Designing a minibinder against a BolA/IbaG family protein

This site posed a problem of mixed chemistry. A helix and a neighbouring strand placed positive charges and a histidine beside exposed hydrophobic side chains, so a binder had to cover greasy surface without stranding polar groups. The target was a betaproteobacterial BolA/IbaG family protein of iron-sulfur metabolism, and the binder was a helical design of 87 residues.

Target sequence: MTSNDIKQSIIEKLECEFVEILGEDGAHFEGTIVSSLFEGLNRVKQHQLVFNALGDKMKSDIHALSMKTYTPNEWDQLKT

Starting binder: SSNEMIRELIRRGVNLLKERLPEIDDGEYREFAKEAIKEVESKKSLKEKKRAFLIKFHIVTSVAKSDGLDEEFADEVKLLKDEIKSQ

Computed backbone of the complex, before any changes:
Amino acid sequence: MTSNDIKQSIIEKLECEFVEILGEDGAHFEGTIVSSLFEGLNRVKQHQLVFNALGDKMKSDIHALSMKTYTPNEWDQLKT
Amino acid sequence: SSNEMIRELIRRGVNLLKERLPEIDDGEYREFAKEAIKEVESKKSLKEKKRAFLIKFHIVTSVAKSDGLDEEFADEVKLLKDEIKSQ
């Protein structure tokens, strides 16, 4: 499974403004996911939405993805 | 046996979270942590316990590490998950 496979699995099921998946070693992945669907959700619910979108494609690799989730407003504040 | 080792690793992970529960100030995270324990303990088959542990405790540790809430706990559980997968 590649970082692009993870990215595509997420955007197929979860509408996102930005997704970046980094995985230089091909085994450990770090993700940044920005979605307006995260608005009003706590951190646990935001992470659950991403893992639900990954579904069966996240088989044995679910422990290999570390992620940070942001709303678009939060993401815009980081850019300033 | 491998099965006995996996059961013990899961038990250790559950006990670690139970020990941390009283110190969790974040109410939504604390409730999810309680539900994760309940989900793992409710499964009767080892296969289901293993899957519940790997999925639910991944989320618990992902939030703990992402927010800086308890990185040592997250690291300890990661070692247990890796050991379980190696069996």

All structures and binding effects here were computed in silico, and none was measured. At the start, the binder's helix 2 met target Asn42, Arg43 and Val44, while helix 3 lay against a patch that included target Arg43, His47 and Phe51. Each mutant was compared with the parent, meaning the best design up to that point.

Mutant 1. The change was D26N/Y29D/F32Q, and the predicted verdict was destabilizing for binding. In the parent's helix 2, Asp26 formed a salt bridge with target Arg43, Phe32 rested on target Val44, and Tyr29 grazed both. The mutant could not be placed reliably on the target. Losing a charge pair and two aromatic rings may have been too much, but no single swap could be blamed.

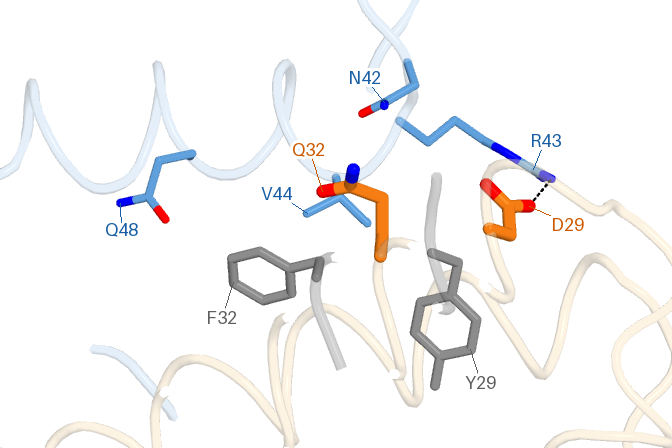
F32Q and Y29D near target Asn42, Arg43, Val44 and Gln48, with old side chains gray, new ones orange and target residues blue. Throughout, dashed lines are the polar contacts of just the one model drawn; some don't hold up in repeat predictions, and the text doesn't count them.

Mutant 2. The predicted effect of D26E/E28H/S62H on affinity was detrimental. Binder Asp26 had paired with target Arg43, Glu28 had hydrogen-bonded to target Asn42, and Ser62, on helix 3, to target His47. No trustworthy complex emerged. A histidine ring may have crowded the serine's space, although the other swaps could also have contributed.

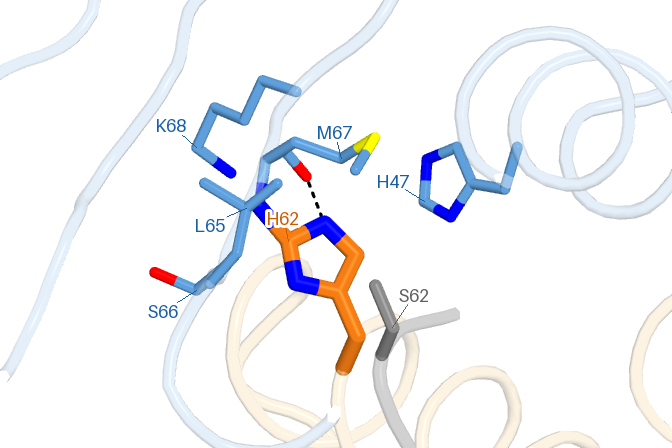
S62H beside target His47 and Leu65 through Lys68.

Mutant 3. For S66E/K81H, the predicted binding outlook was negative. Binder Ser66 had only brushed target His47, Met67 and Lys68, and Lys81 on helix 4 had brushed target His63. The mutant's placement was uncertain, and such faint contacts did not explain why. The starting design remained the parent.

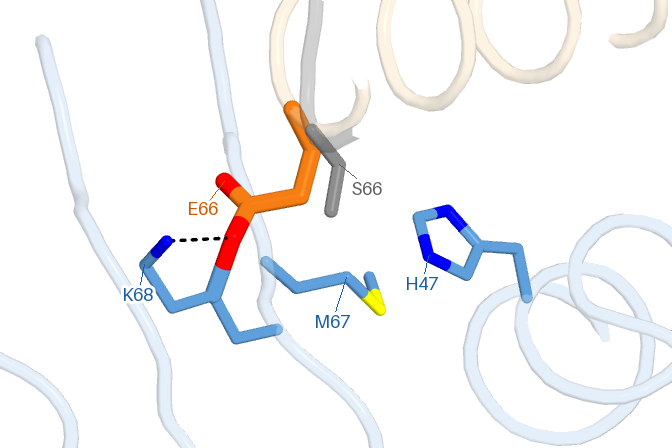
S66E near target His47, Met67 and Lys68.

Mutant 4. The swap H58S was predicted to stabilize binding. Binder His58 on helix 3 had pressed against target Phe51, Ile62 and His63 and hydrogen-bonded to the backbone of target Ile62 and Leu65. Serine only skimmed Phe51 and Ile62, and binder Arg51 now sat near the like charge of target Lys59. Fewer contacts thus went with a better prediction, perhaps because a small side chain let the helix settle more comfortably. This became the parent.

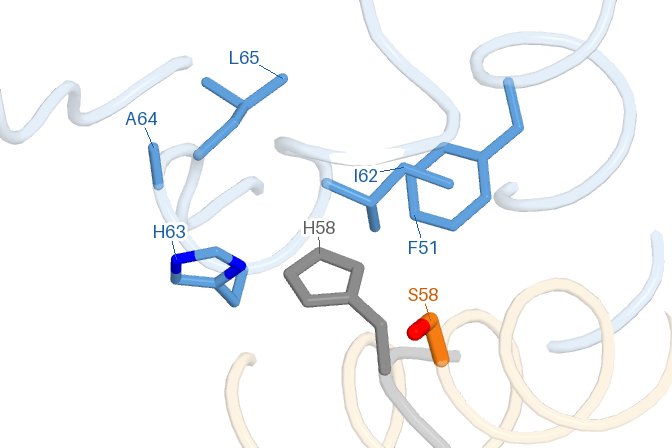
H58S with target Phe51 and Ile62 through Leu65.

Mutant 5. The expected effect of F57M/S66D on affinity was beneficial. Binder position 57 made no lasting target contact before or after. Asp66, however, turned a marginal position into a hub, forming salt bridges with target Arg43 and Lys68 and hydrogen bonds with His47, Thr69 and the strand backbone. Binder Glu28 also paired with target Lys45, while Asp67 lost its bridge to Arg43. A carboxylate suited this basic patch and probably drove the gain, though it was not tested alone. Both swaps were kept.

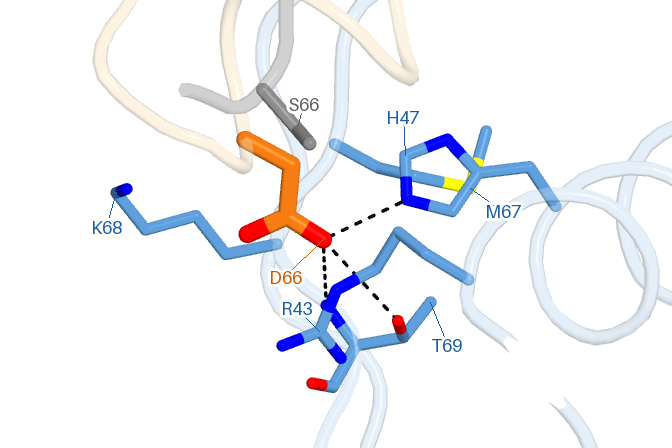
S66D among target Arg43, His47, Met67, Lys68 and Thr69.

Mutant 6. For V63Y, the computed binding outlook was strongly negative. Binder Val63 on helix 3 had nestled among target Arg43, Val44 and His47. With tyrosine there, no dependable binding mode was found. This lone swap suggested that the recess fitted a compact hydrophobic group and had no room for a ring.

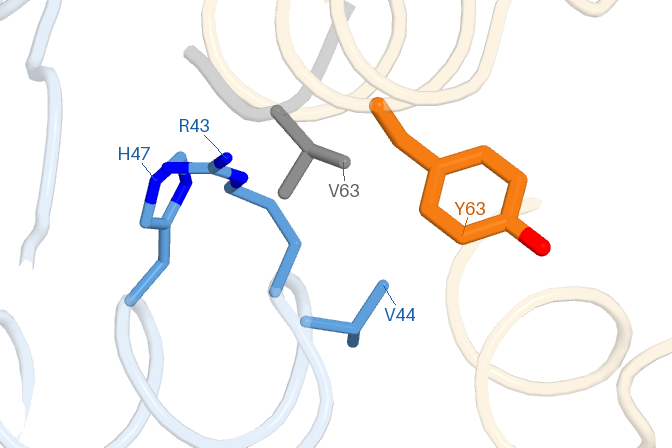
V63Y against target Arg43, Val44 and His47.

Mutant 7. The change was R51V, and the predicted verdict was strongly destabilizing for binding. Binder Arg51 on helix 3 had lain along target Lys59 and hydrogen-bonded to its backbone. The valine mutant had no convincing docked structure. That peripheral contact need not have been the cause, since valine branches close to the backbone and is a poor helix former.

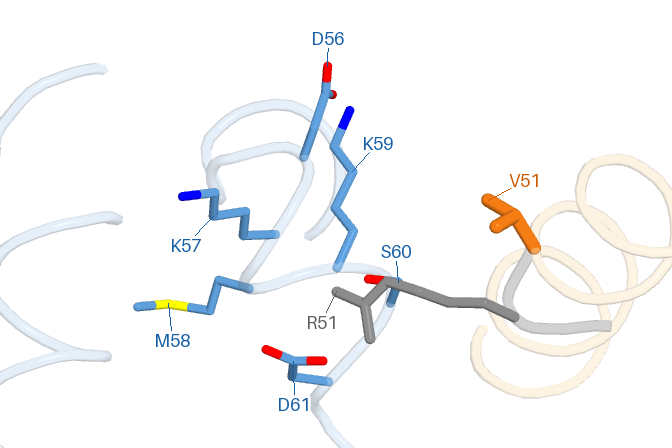
R51V near target Asp56 through Asp61.

Mutant 8. The modelled effect of L17M/E35R/R51K on affinity was detrimental. Binder Leu17 on helix 1 and Glu35 on helix 2 had lightly touched target Val44 and Gln48, respectively, and their replacements made no stable contact. Lys51 lost arginine's backbone hydrogen bond but kept a positive charge near target Lys59, which may have been repulsive. Binder Asp67 regained target Arg43, but Glu28 lost Lys45 and Phe32 left Gln48.

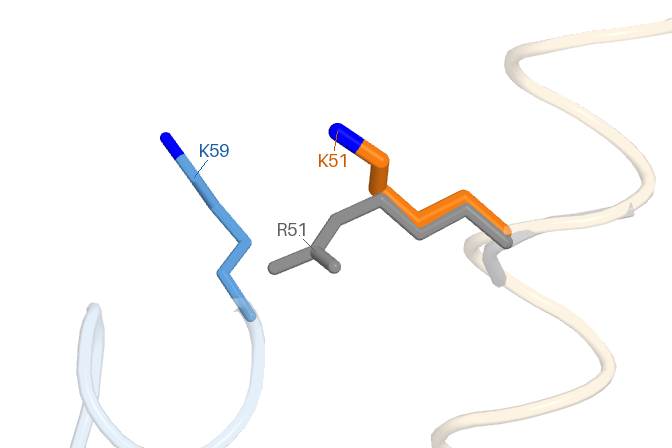
R51K near target Lys59, with the old binder laid onto the new pose.

Mutant 9. For E28L/D66E, the predicted binding outlook was unfavorable. Binder Leu28 leaned on target Asn42 and Val44 but gave up glutamate's hydrogen bond to Asn42 and salt bridge to Lys45. Glu66 kept target Arg43 and His47 but lost the Lys68 salt bridge, the Thr69 side-chain hydrogen bond and the Met67 contact. New salt bridges from binder Arg51 to target Asp56 and from Asp67 to Arg43 did not compensate. One extra methylene at 66 may have misplaced the carboxylate, though Leu28 could share the blame.

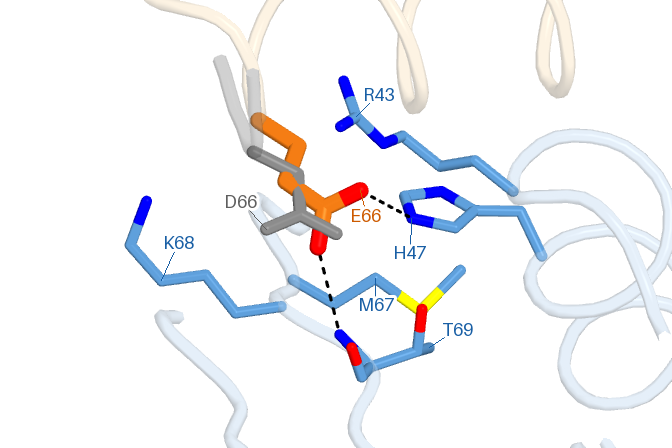
D66E among target Arg43, His47, Met67, Lys68 and Thr69.

Mutant 10. The pair F32S/S62W was predicted to be severely destabilizing for binding. Binder Phe32 had covered target Val44 and Gln48. Binder Ser62 had fitted against target Phe51 and Ser66, hydrogen-bonding to His47 and the Met67 backbone. The complex could no longer be modelled with confidence. Removing hydrophobic cover and forcing tryptophan into a tight polar spot were both plausible causes.

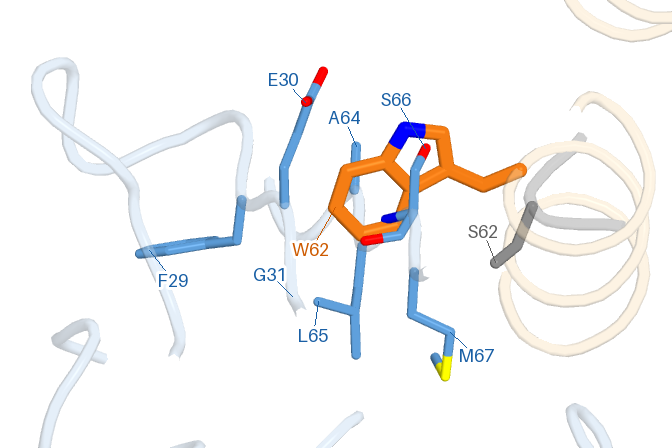
S62W near target Phe29 through Gly31 and Ala64 through Met67, with the mutant laid onto the parent's pose.

Mutant 11. The predicted effect of S62A/D66E on affinity was highly detrimental. Alanine removed the binder hydroxyl that had bonded to target His47 and Met67, while glutamate lengthened the side chain facing target Arg43 and Lys68. No reliable pose remained. Since alanine could hardly clash, the hydroxyl may have mattered, although D66E had already appeared in a poorer mutant.

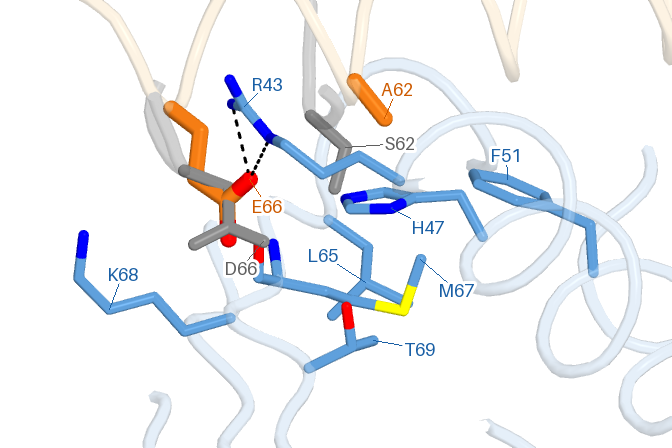
D66E and S62A with target Arg43, His47, Phe51, Leu65 and Met67 through Thr69.

Mutant 12. For T61V/S62D, the computed binding outlook was very poor. Binder Thr61 had no persistent target contact, whereas Ser62 had served target His47 and the Met67 backbone. Docking was again uncertain. Aspartate cannot donate a hydrogen bond as serine does, and burying its charge beside target Phe51 was probably costly. An effect of Val61 on the helix could not be excluded.

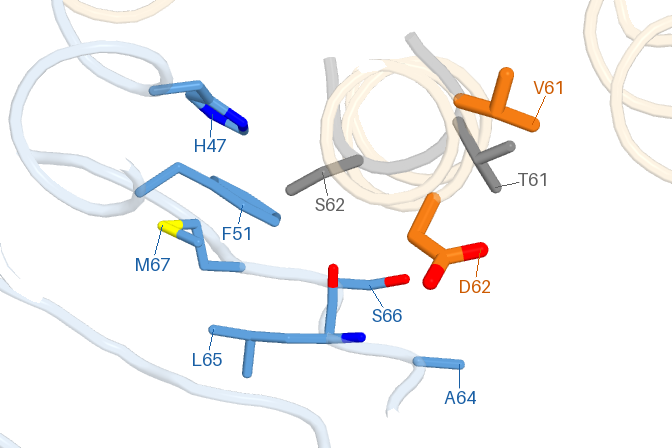
S62D and T61V near target His47, Phe51 and Ala64 through Met67, with the mutant laid onto the parent's pose.

Mutant 13. The change was S62T/D67E, and the predicted verdict was stabilizing for binding. Binder Thr62 kept the hydrogen bond to target His47 and sat against Phe51 and Met67, though it lost the bond to the Met67 backbone. Binder Asp67 had drifted out of contact, but the longer Glu67 reached target Arg43 and formed a salt bridge. Either the added methyl or the added reach could have helped, and both passed into the new parent.

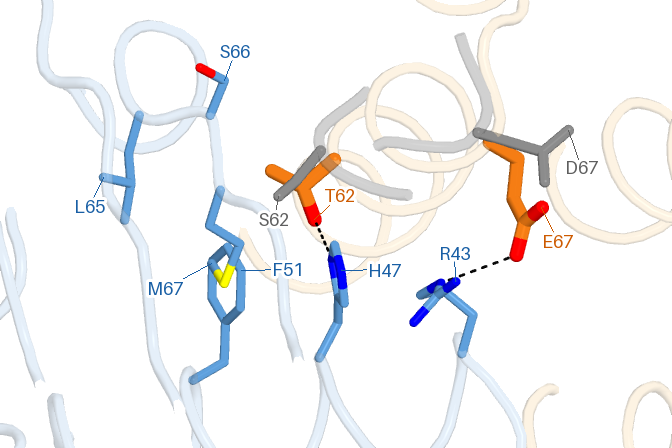
S62T and D67E with target Arg43, His47, Phe51 and Leu65 through Met67.

Mutant 14. The expected effect of R30Q/A36S on affinity was sharply detrimental. Neither binder Arg30 nor Ala36, both on helix 2, had held a contact with the target, yet the mutant had no credible pose. The interface offered no explanation, though the binder's own fold may have been disturbed.

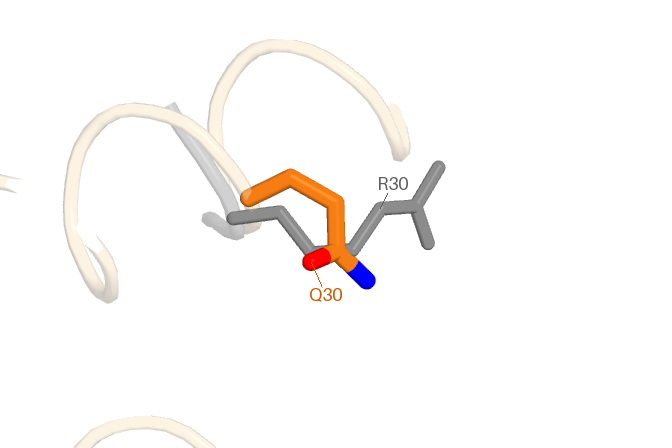
R30Q, with no target residue close enough to be drawn.

Mutant 15. For R51E/V60I/K65D, all on helix 3, the predicted binding outlook was positive. Binder Arg51 had by now bonded to the backbone of target Asp56, whereas Glu51 just grazed target Lys59. Position 60 stayed out of contact. Binder Lys65 had rested on target Ser66, and Asp65 lightly touched Ser66 and Lys68. No new salt bridge appeared, but putting acids in place of bases near target lysines may have improved the overall electrostatics. Evidently arginine was not essential at 51. All three swaps were carried forward.

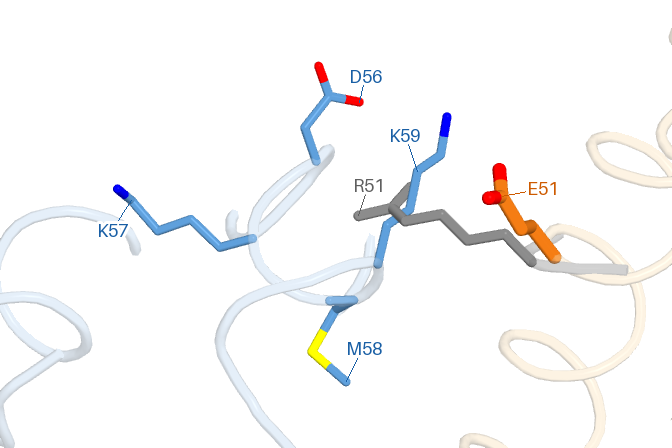
R51E near target Asp56 through Lys59.

Mutant 16. The swap V63R was predicted to destabilize binding greatly. Binder Val63 had still been seated among target Arg43, Val44 and His47, with a backbone hydrogen bond to His47. The arginine mutant could not be docked with any certainty. Like tyrosine, arginine was probably too large, and it also brought a positive charge toward Arg43.

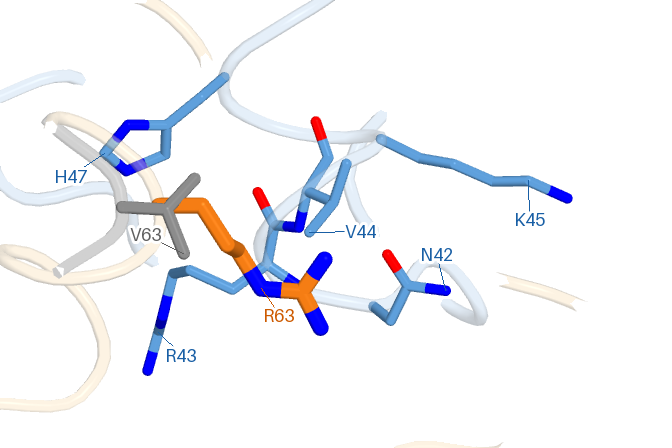
V63R near target Asn42 through Lys45 and His47, with the mutant laid onto the parent's pose.

Mutant 17. The modelled effect of E31H/V63T on affinity was strongly detrimental. Binder Glu31 on helix 2 had paired with target Lys45, and histidine lost that contact. Thr63 still lay against target Arg43 and Val44 and kept the backbone hydrogen bond, but no longer packed against His47. Threonine is nearly valine's shape, so hydrophobicity may have mattered as well as size, though the lost salt bridge could also account for the drop.

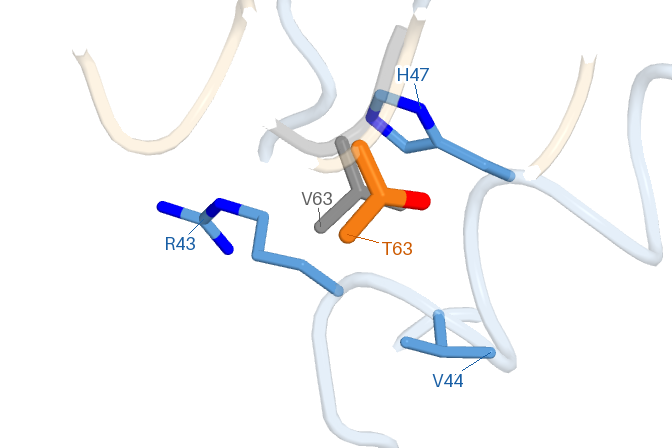
V63T against target Arg43, Val44 and His47.

Mutant 18. For S58K/E67Y, the predicted binding outlook was markedly negative. Binder Lys58 retained serine's contact with target Phe51 and added a hydrogen bond to the target Met58 backbone. Tyr67 lay on target Arg43 but could not form glutamate's salt bridge. Binder Glu35 paired with target Lys45 as Glu28 let go. The lost charge pair at 67, renewed bulk at 58, or both probably outweighed the added contacts.

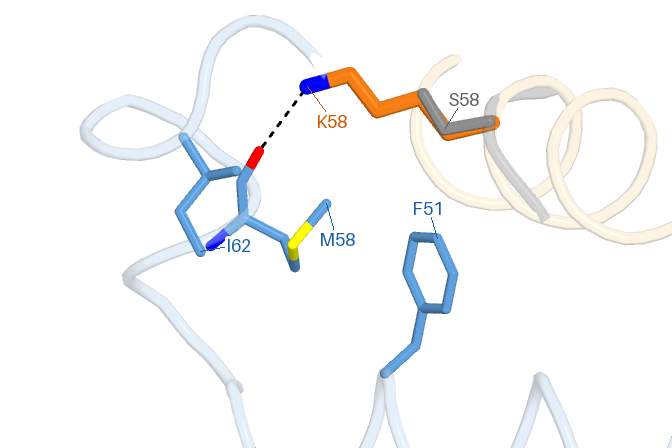
S58K near target Phe51, Met58 and Ile62.

The best design overall was mutant 15, which carried R51E/F57M/H58S/V60I/S62T/K65D/S66D/D67E. It was predicted to bind far better than the start, with a confidently modelled interface.

Final binder: SSNEMIRELIRRGVNLLKERLPEIDDGEYREFAKEAIKEVESKKSLKEKKEAFLIKMSIITTVADDEGLDEEFADEVKLLKDEIKSQ

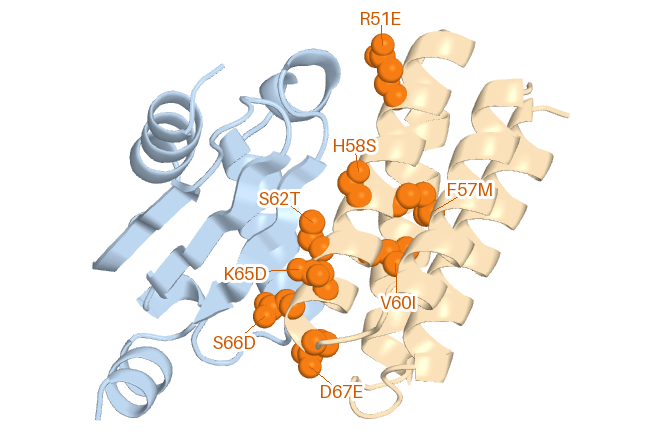
The whole final complex, with the target pale blue, the binder pale orange and side chains that differ from the start as orange spheres.

For this target, the predictions favored a closely fitted helix 3 with acids around its core. Binder position 63 called for a compact hydrophobe, valine, against target Arg43, Val44 and His47. Position 62 favored a small hydroxyl side chain, serine or threonine, bonded to His47. Position 58 did best with a small serine against target Phe51, next to binder Ile59, which covered Gln48 and Phe51. Reach appeared to matter among the acids: a short aspartate at 66 linked target Arg43, His47 and Thr69, while a longer glutamate at 67 also engaged Arg43. On helix 2, the favored arrangement had Phe32 over target Val44, with Glu28 and Glu31 paired to Lys45.

The predictions argued against bulk at binder positions 58, 62 and 63, loss of the hydroxyl at 62, polar groups at 63, glutamate at 66 and valine at 51. They also leaned against positive charges facing the target's lysines. The evidence was firmest for H58S, V63Y, V63R and R51V, which were made alone, and the other preferences were inferred from combined swaps and their contacts.